Sequence changes in a nanobody directed at a flavin-dependent oxidoreductase

The surface that this nanobody covers is largely helical, with some loop and strand alongside, and it mixes charged side chains with nonpolar ones. It belongs to an LLM class flavin-dependent oxidoreductase from Actinomycetes, and the sequence used may be only one domain of that protein. All structures and binding effects described here are computed, and none has been measured in the laboratory.

Target sequence: MTPGTVLDAVRAYREAFRPSEVLSEPYVLVSADVVVAADDETARRLASPYGRWVLSIRSGHGAIPFPSPDEAAAHRWTDQERELVADRVSTQFAGVPEAVAEKLGALRRATDADELLITTITHRHADRVRSYELLARAWEKQDW

Starting nanobody sequence: EVQLVESGGGLVQAGGSLRLSCVASGIKVRYAPMAWYRQPPGNERDWVATILGEEPYYADSVKGRFTVSRDNAKNTLYLQMNSLEPEDTATYYCWDQLDNIWGQGTLVTVSS

Residues are numbered sequentially along each chain, without an antibody numbering scheme. In the starting model, all three binding loops of the nanobody (CDR1, CDR2 and CDR3) reach the target, as do several framework residues. Each step mutates the nanobody and is compared with the best design so far, which at first is the starting sequence.

Step 1. With P33I+E55D, computed binding goes down. In the starting design, P33 of CDR1 rests against target V89 and S90, while E55 of CDR2 lies against target L7 and forms a salt bridge with R11. The variant has no reliably predicted binding position, so its contacts cannot be read. Isoleucine removes the backbone constraint of proline, and aspartate shortens the reach of the acidic group, but their effects cannot be separated here. The starting design is retained.

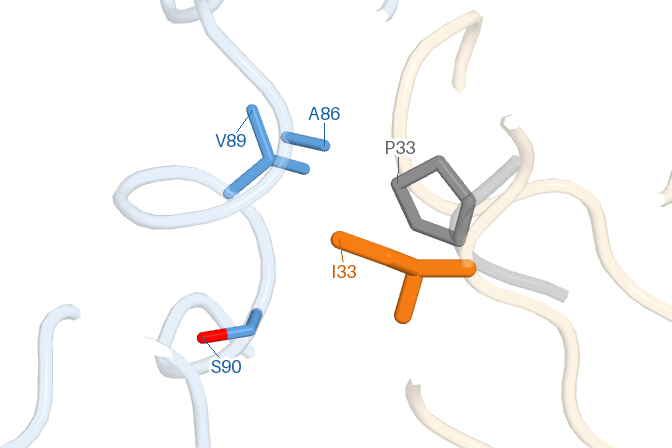
P33I beside target A86, V89 and S90, with the old side chain in gray, the new one in orange and target residues in blue, as in all close-ups. Throughout, dashed lines are the polar contacts of just the one model drawn; only those that persist from model to model count as bonds in the text.

Step 2. The CDR1 mutation Y31V makes computed binding go up. Tyrosine and valine both sit against target E83, so the smaller residue preserves that contact, and the neighbouring binder residue R30 gains a salt bridge with the same glutamate. One interpretation is that removing the bulky ring lets the loop settle where its arginine can reach the acid. Y31V is carried forward.

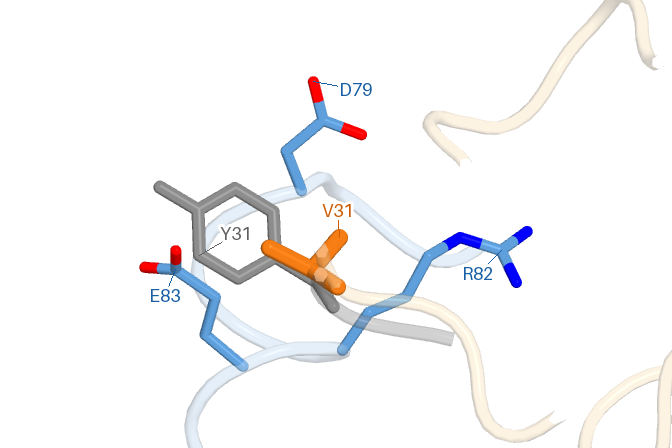
Y31V shown with target D79, R82 and E83.

Step 3. K28S follows, also in CDR1, and computed binding goes up. The lysine lay against target D79 and formed a salt bridge with it, whereas the serine engages D79 through a backbone hydrogen bond. An exposed salt bridge often contributes little, because water competes for both charges and a long side chain must be held still. A short polar residue may offer a less costly contact at this site. The K28S variant becomes the best design so far.

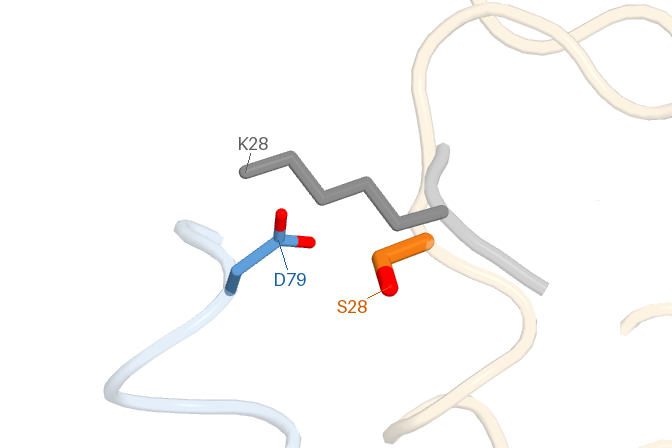
K28S next to target D79.

Step 4. Y57W leaves computed binding essentially unchanged. The CDR2 tyrosine contacts target F93 and A106, while tryptophan keeps F93 and exchanges A106 for P3 and L107. Either aromatic ring is a reasonable partner for these nonpolar residues, and the larger one appears to redistribute the packing without a net gain. Tyrosine stays at position 57.

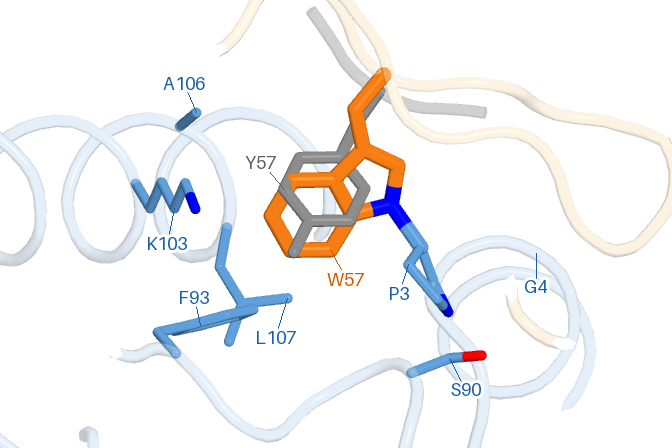
Y57W among target P3, G4, S90, F93, K103, A106 and L107.

Step 5. For P33V+Q97K, computed binding goes up. In CDR1, valine keeps the proline's contacts with target A86 and V89 and adds S90. In CDR3, the glutamine lay against target V89 and hydrogen-bonded to its backbone; lysine does the same with both V89 and Q92. Binder E55 also recovers its salt bridge with target R11. Valine plausibly suits a patch of small residues, and lysine combines a long aliphatic stem with a tip that can donate hydrogen bonds to backbone carbonyls. Neither mutation can be credited alone, and both are kept.

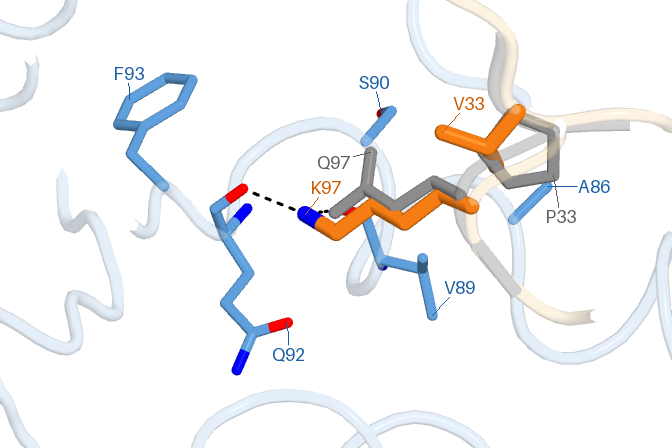
P33V+Q97K with target A86, V89, S90, Q92 and F93.

Step 6. Under G26Y+E55L+W95E+K97I, computed binding goes down sharply. Position 26 in CDR1 only grazes target R82, whether it holds glycine or tyrosine. L55 has no persistent partner, in place of the glutamate's contacts with target L7 and R11. In CDR3, E95 replaces the tryptophan's packing against target R44 with a salt bridge, while I97 loses the backbone hydrogen bonds and scarcely reaches V89. Binder D96 gains a salt bridge with target R82, but the backbone hydrogen bonds from binder S28 to target D79 and binder D60 to target E102 disappear. The new charge pairs apparently fail to offset these losses, although no single mutation can be blamed. The set is discarded.

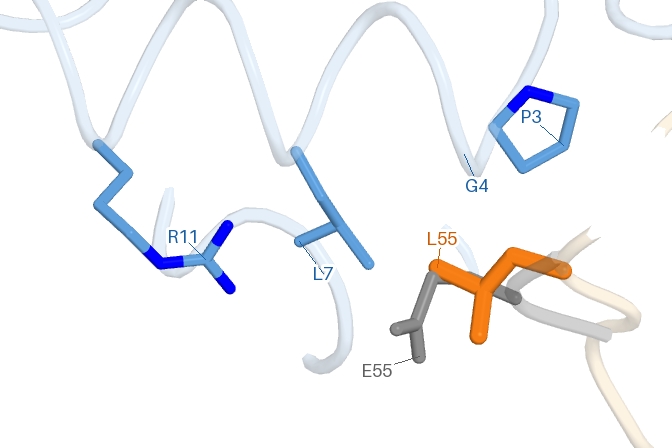
E55L with target P3, G4, L7 and R11.

Step 7. Computed binding goes down with L98F. The CDR3 leucine nestles among target W77, R82, V85 and V89, a mostly nonpolar site to which the arginine can contribute its stem. Phenylalanine retains these neighbours and adds A86, but binder S28 loses its hydrogen bond to target D79. The local contacts do not explain the decline; in this sequence, the larger ring may be accommodated at some cost to nearby CDR1. The design from step 5 remains the best so far.

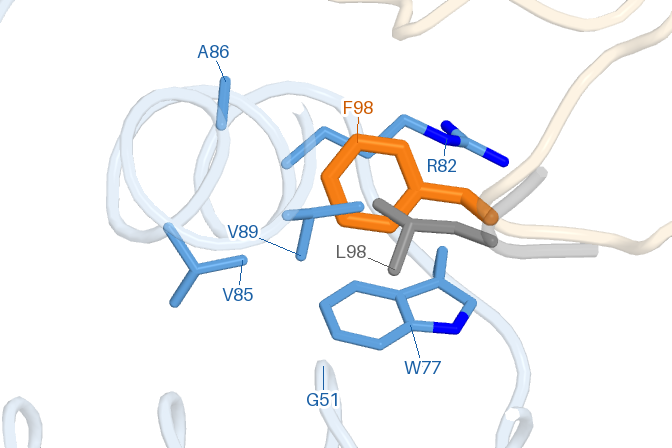
L98F surrounded by target G51, W77, R82, V85, A86 and V89.

Step 8. When D99N is introduced in CDR3, computed binding goes down. The aspartate forms a salt bridge with target R82, whereas asparagine, similar in shape but neutral, only brushes R82 and W77. Binder D96 takes up a salt bridge with R82, the S28 hydrogen bond is lost, and binder E44 comes close to the like charge of target D40. The comparison suggests that a negative charge matters at position 99 and that an acid elsewhere in the loop does not fully replace it. D99 is retained.

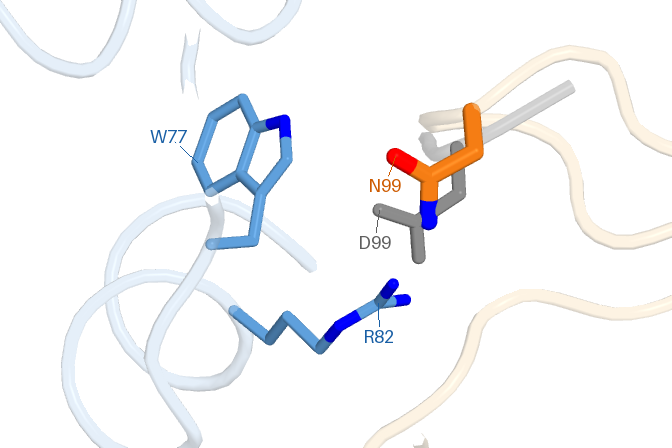
D99N alongside target W77 and R82.

Step 9. The CDR1 pair V31K+V33P sends computed binding down steeply. V31 lies against target D79, R82 and E83, but lysine leaves this group and makes only slight contact with A86, despite the acids on offer. The restored proline contacts target A86, V89 and S90, just as valine does. Farther away, binder D60 loses its backbone hydrogen bond to target E102. The contacts point to position 31 as the likelier cause, though an effect of proline on loop shape cannot be excluded. Both valines stay.

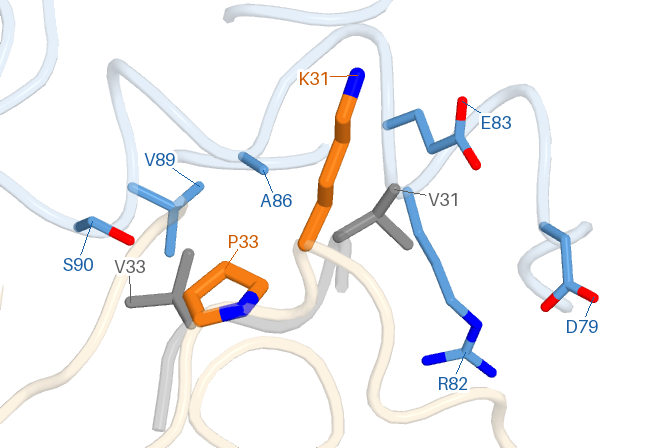
V31K+V33P with target D79, R82, E83, A86, V89 and S90.

Step 10. K97T is made on its own, and computed binding goes down by a wide margin. Threonine still touches target V89 but lacks the lysine's hydrogen bonds to the backbone of V89 and Q92. The S28 hydrogen bond also disappears, as do the contacts of binder E55 with target L7 and R11. Glutamine and lysine both reach the target backbone from this CDR3 position, while threonine and isoleucine do not, which suggests a need for a long side chain ending in a hydrogen-bond donor. Lysine is kept.

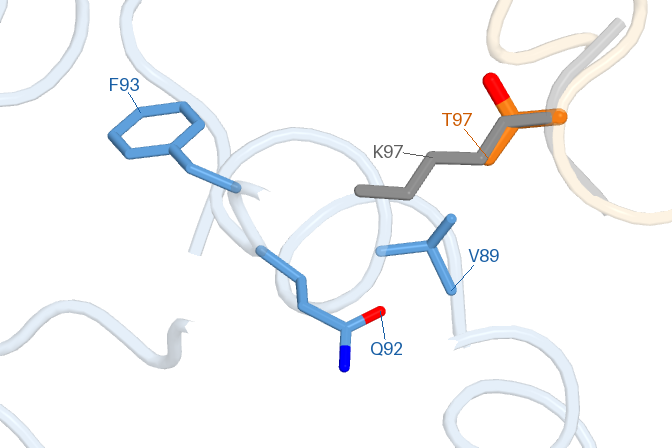
K97T near target V89, Q92 and F93.

Step 11. The result of G53A+W95D is that computed binding goes down. The CDR2 glycine has a marginal contact with target G4, and alanine has no lasting one. At position 95, aspartate trades the tryptophan's packing against target R44 for a salt bridge. Binder N100 gains a hydrogen bond to R44 and binder D96 a salt bridge with target R82, while the S28 hydrogen bond is lost. A broad aromatic face may suit R44 better than an acid does, but here, as in step 6, another change clouds the comparison. Neither mutation is adopted.

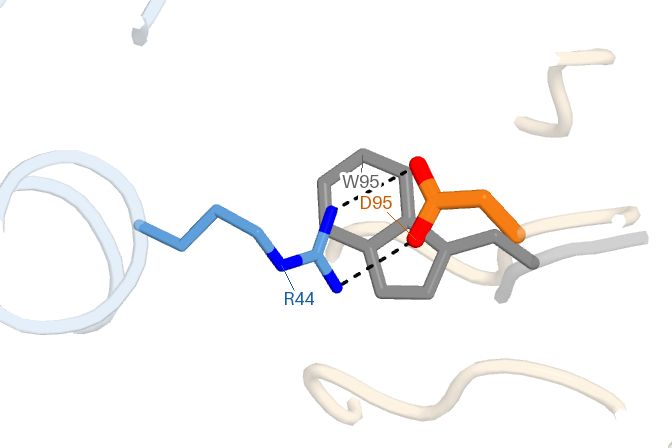
W95D beside target R44.

Step 12. With S28G, computed binding goes down markedly. The serine design has a backbone hydrogen bond to target D79, but the glycine variant cannot be placed on the target with confidence. Since glycine also has a backbone, that bond alone does not account for the result. Its extra flexibility may disorder CDR1, which both serine and lysine would restrain more. S28 remains.

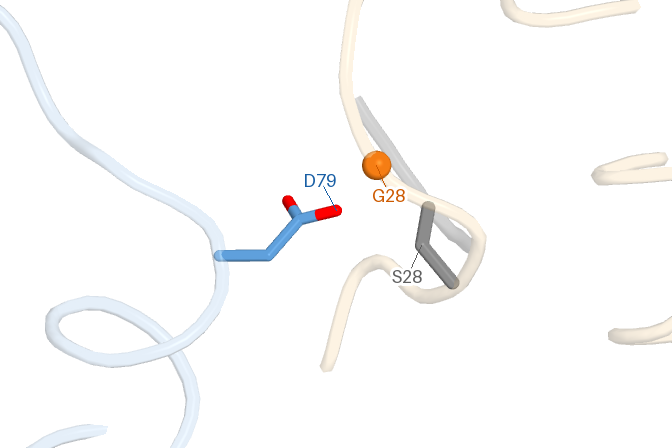
S28G and target D79, with the variant laid onto the earlier design's pose.

Step 13. I27E takes computed binding far down. The CDR1 isoleucine rests against target R82, and with glutamate no dependable arrangement of the complex is predicted. An acid might seem a natural partner for arginine, but it removes a nonpolar contact and adds negative charge in the vicinity of target D79. Either effect could contribute, and there are no reliable new contacts to decide between them. The mutation is dropped.

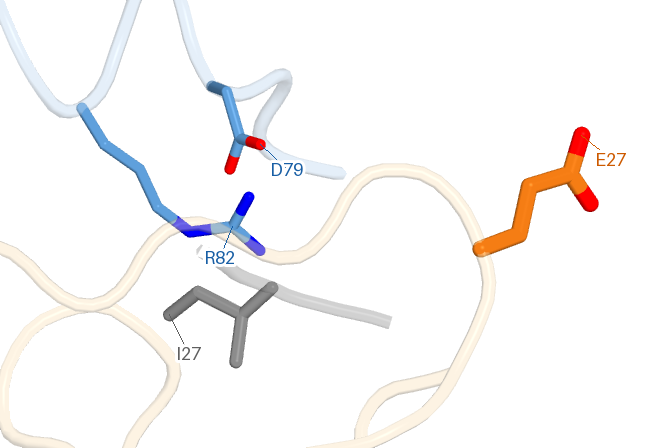
I27E with target D79 and R82, the variant being laid onto the earlier design's pose.

Step 14. For I27V+L52G+E54K+L98F, computed binding goes up. V27 preserves the nonpolar contact with target R82. In CDR2, G52 gives up the leucine's packing against target P3 and only skims T2 and S90, while K54 lightly touches target T2, T5 and D8, where glutamate had no stable partner. F98 keeps the leucine's neighbours, adds target A86 and now makes a backbone hydrogen bond to W77. The S28 hydrogen bond and the E55 contacts with target L7 and R11 are lost, so they are evidently dispensable in this model. Because L98F alone was unfavorable, the gain must involve the accompanying mutations, perhaps because smaller residues let the ring seat differently. All four are carried forward.

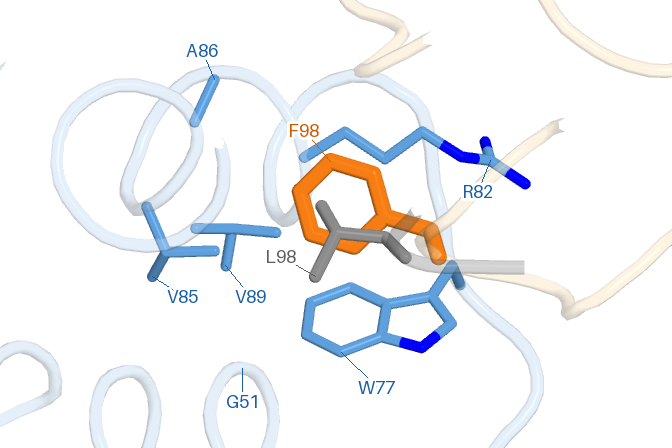
L98F with target G51, W77, R82, V85, A86 and V89.

Step 15. Computed binding holds about level with V33I+Y57D. Isoleucine contacts target A86, V89 and S90, as valine does. Y57 lay against target P3 and F93 and hydrogen-bonded to the backbone of S90, whereas aspartate forms a salt bridge with target K103. The nanobody shifts on the surface: its K54 gains contact with target S90, its D60 loses a salt bridge with R109, and its F98 leaves A86. Gains and losses seem to cancel. The tolerance of I33 here also suggests that its effect in step 1 depended on the surrounding sequence, including E55D. The best design so far is unchanged.

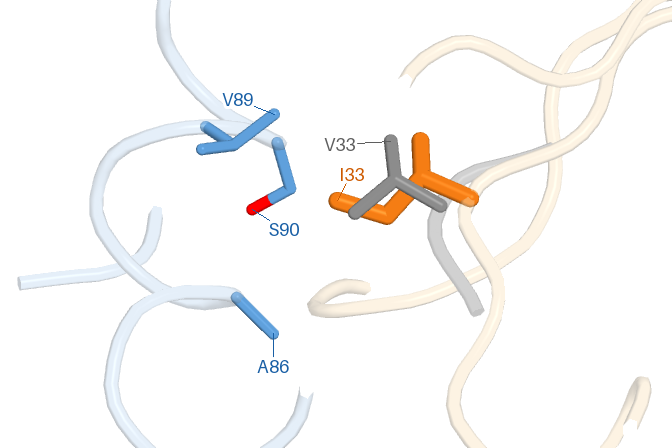
V33I against target A86, V89 and S90.

The best design overall comes from step 14 and differs from the start by I27V+K28S+Y31V+P33V+L52G+E54K+Q97K+L98F. Its computed binding is far above that of the starting nanobody, and its interface is predicted with confidence.

Final nanobody sequence: EVQLVESGGGLVQAGGSLRLSCVASGVSVRVAVMAWYRQPPGNERDWVATIGGKEPYYADSVKGRFTVSRDNAKNTLYLQMNSLEPEDTATYYCWDKFDNIWGQGTLVTVSS

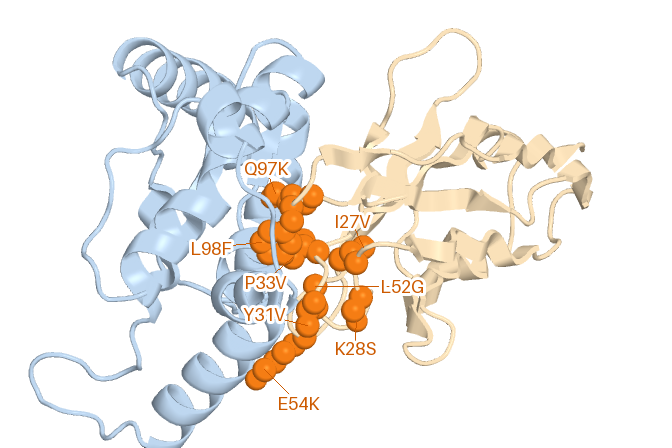
The whole final complex, with the target in pale blue, the binder in pale orange and side chains that differ from the start as orange spheres.

The predictions favor a binder whose CDR1 and CDR3 enclose the target stretch from W77 to Q92. In CDR1, they favor compact nonpolar residues at 27 and 31 against target R82 and its neighbours, serine at 28, and R30 paired with target E83. Valine suits position 33 over target A86, V89 and S90. In CDR3, position 97 needs a long donor such as lysine to reach the backbone of target V89 and Q92, and position 99 needs an acid for R82. Position 98 takes a large hydrophobic residue between target W77 and V89, with phenylalanine favored only alongside the other step 14 mutations. Binder W95 and W102 cover target R44, W47 meets K103 and D60 pairs with R109, although none of these positions is tested alone. Position 57 appears more permissive.

The predictions disfavor an acid at 27, glycine at 28, a short branched residue at 97 and loss of charge at 99. Lysine at 31 and acids at 95 also fare poorly, though only in combinations. Across this surface, a charged target residue is not in itself a reason to supply the opposite charge, since several are well served in the models by close packing or backbone hydrogen bonds.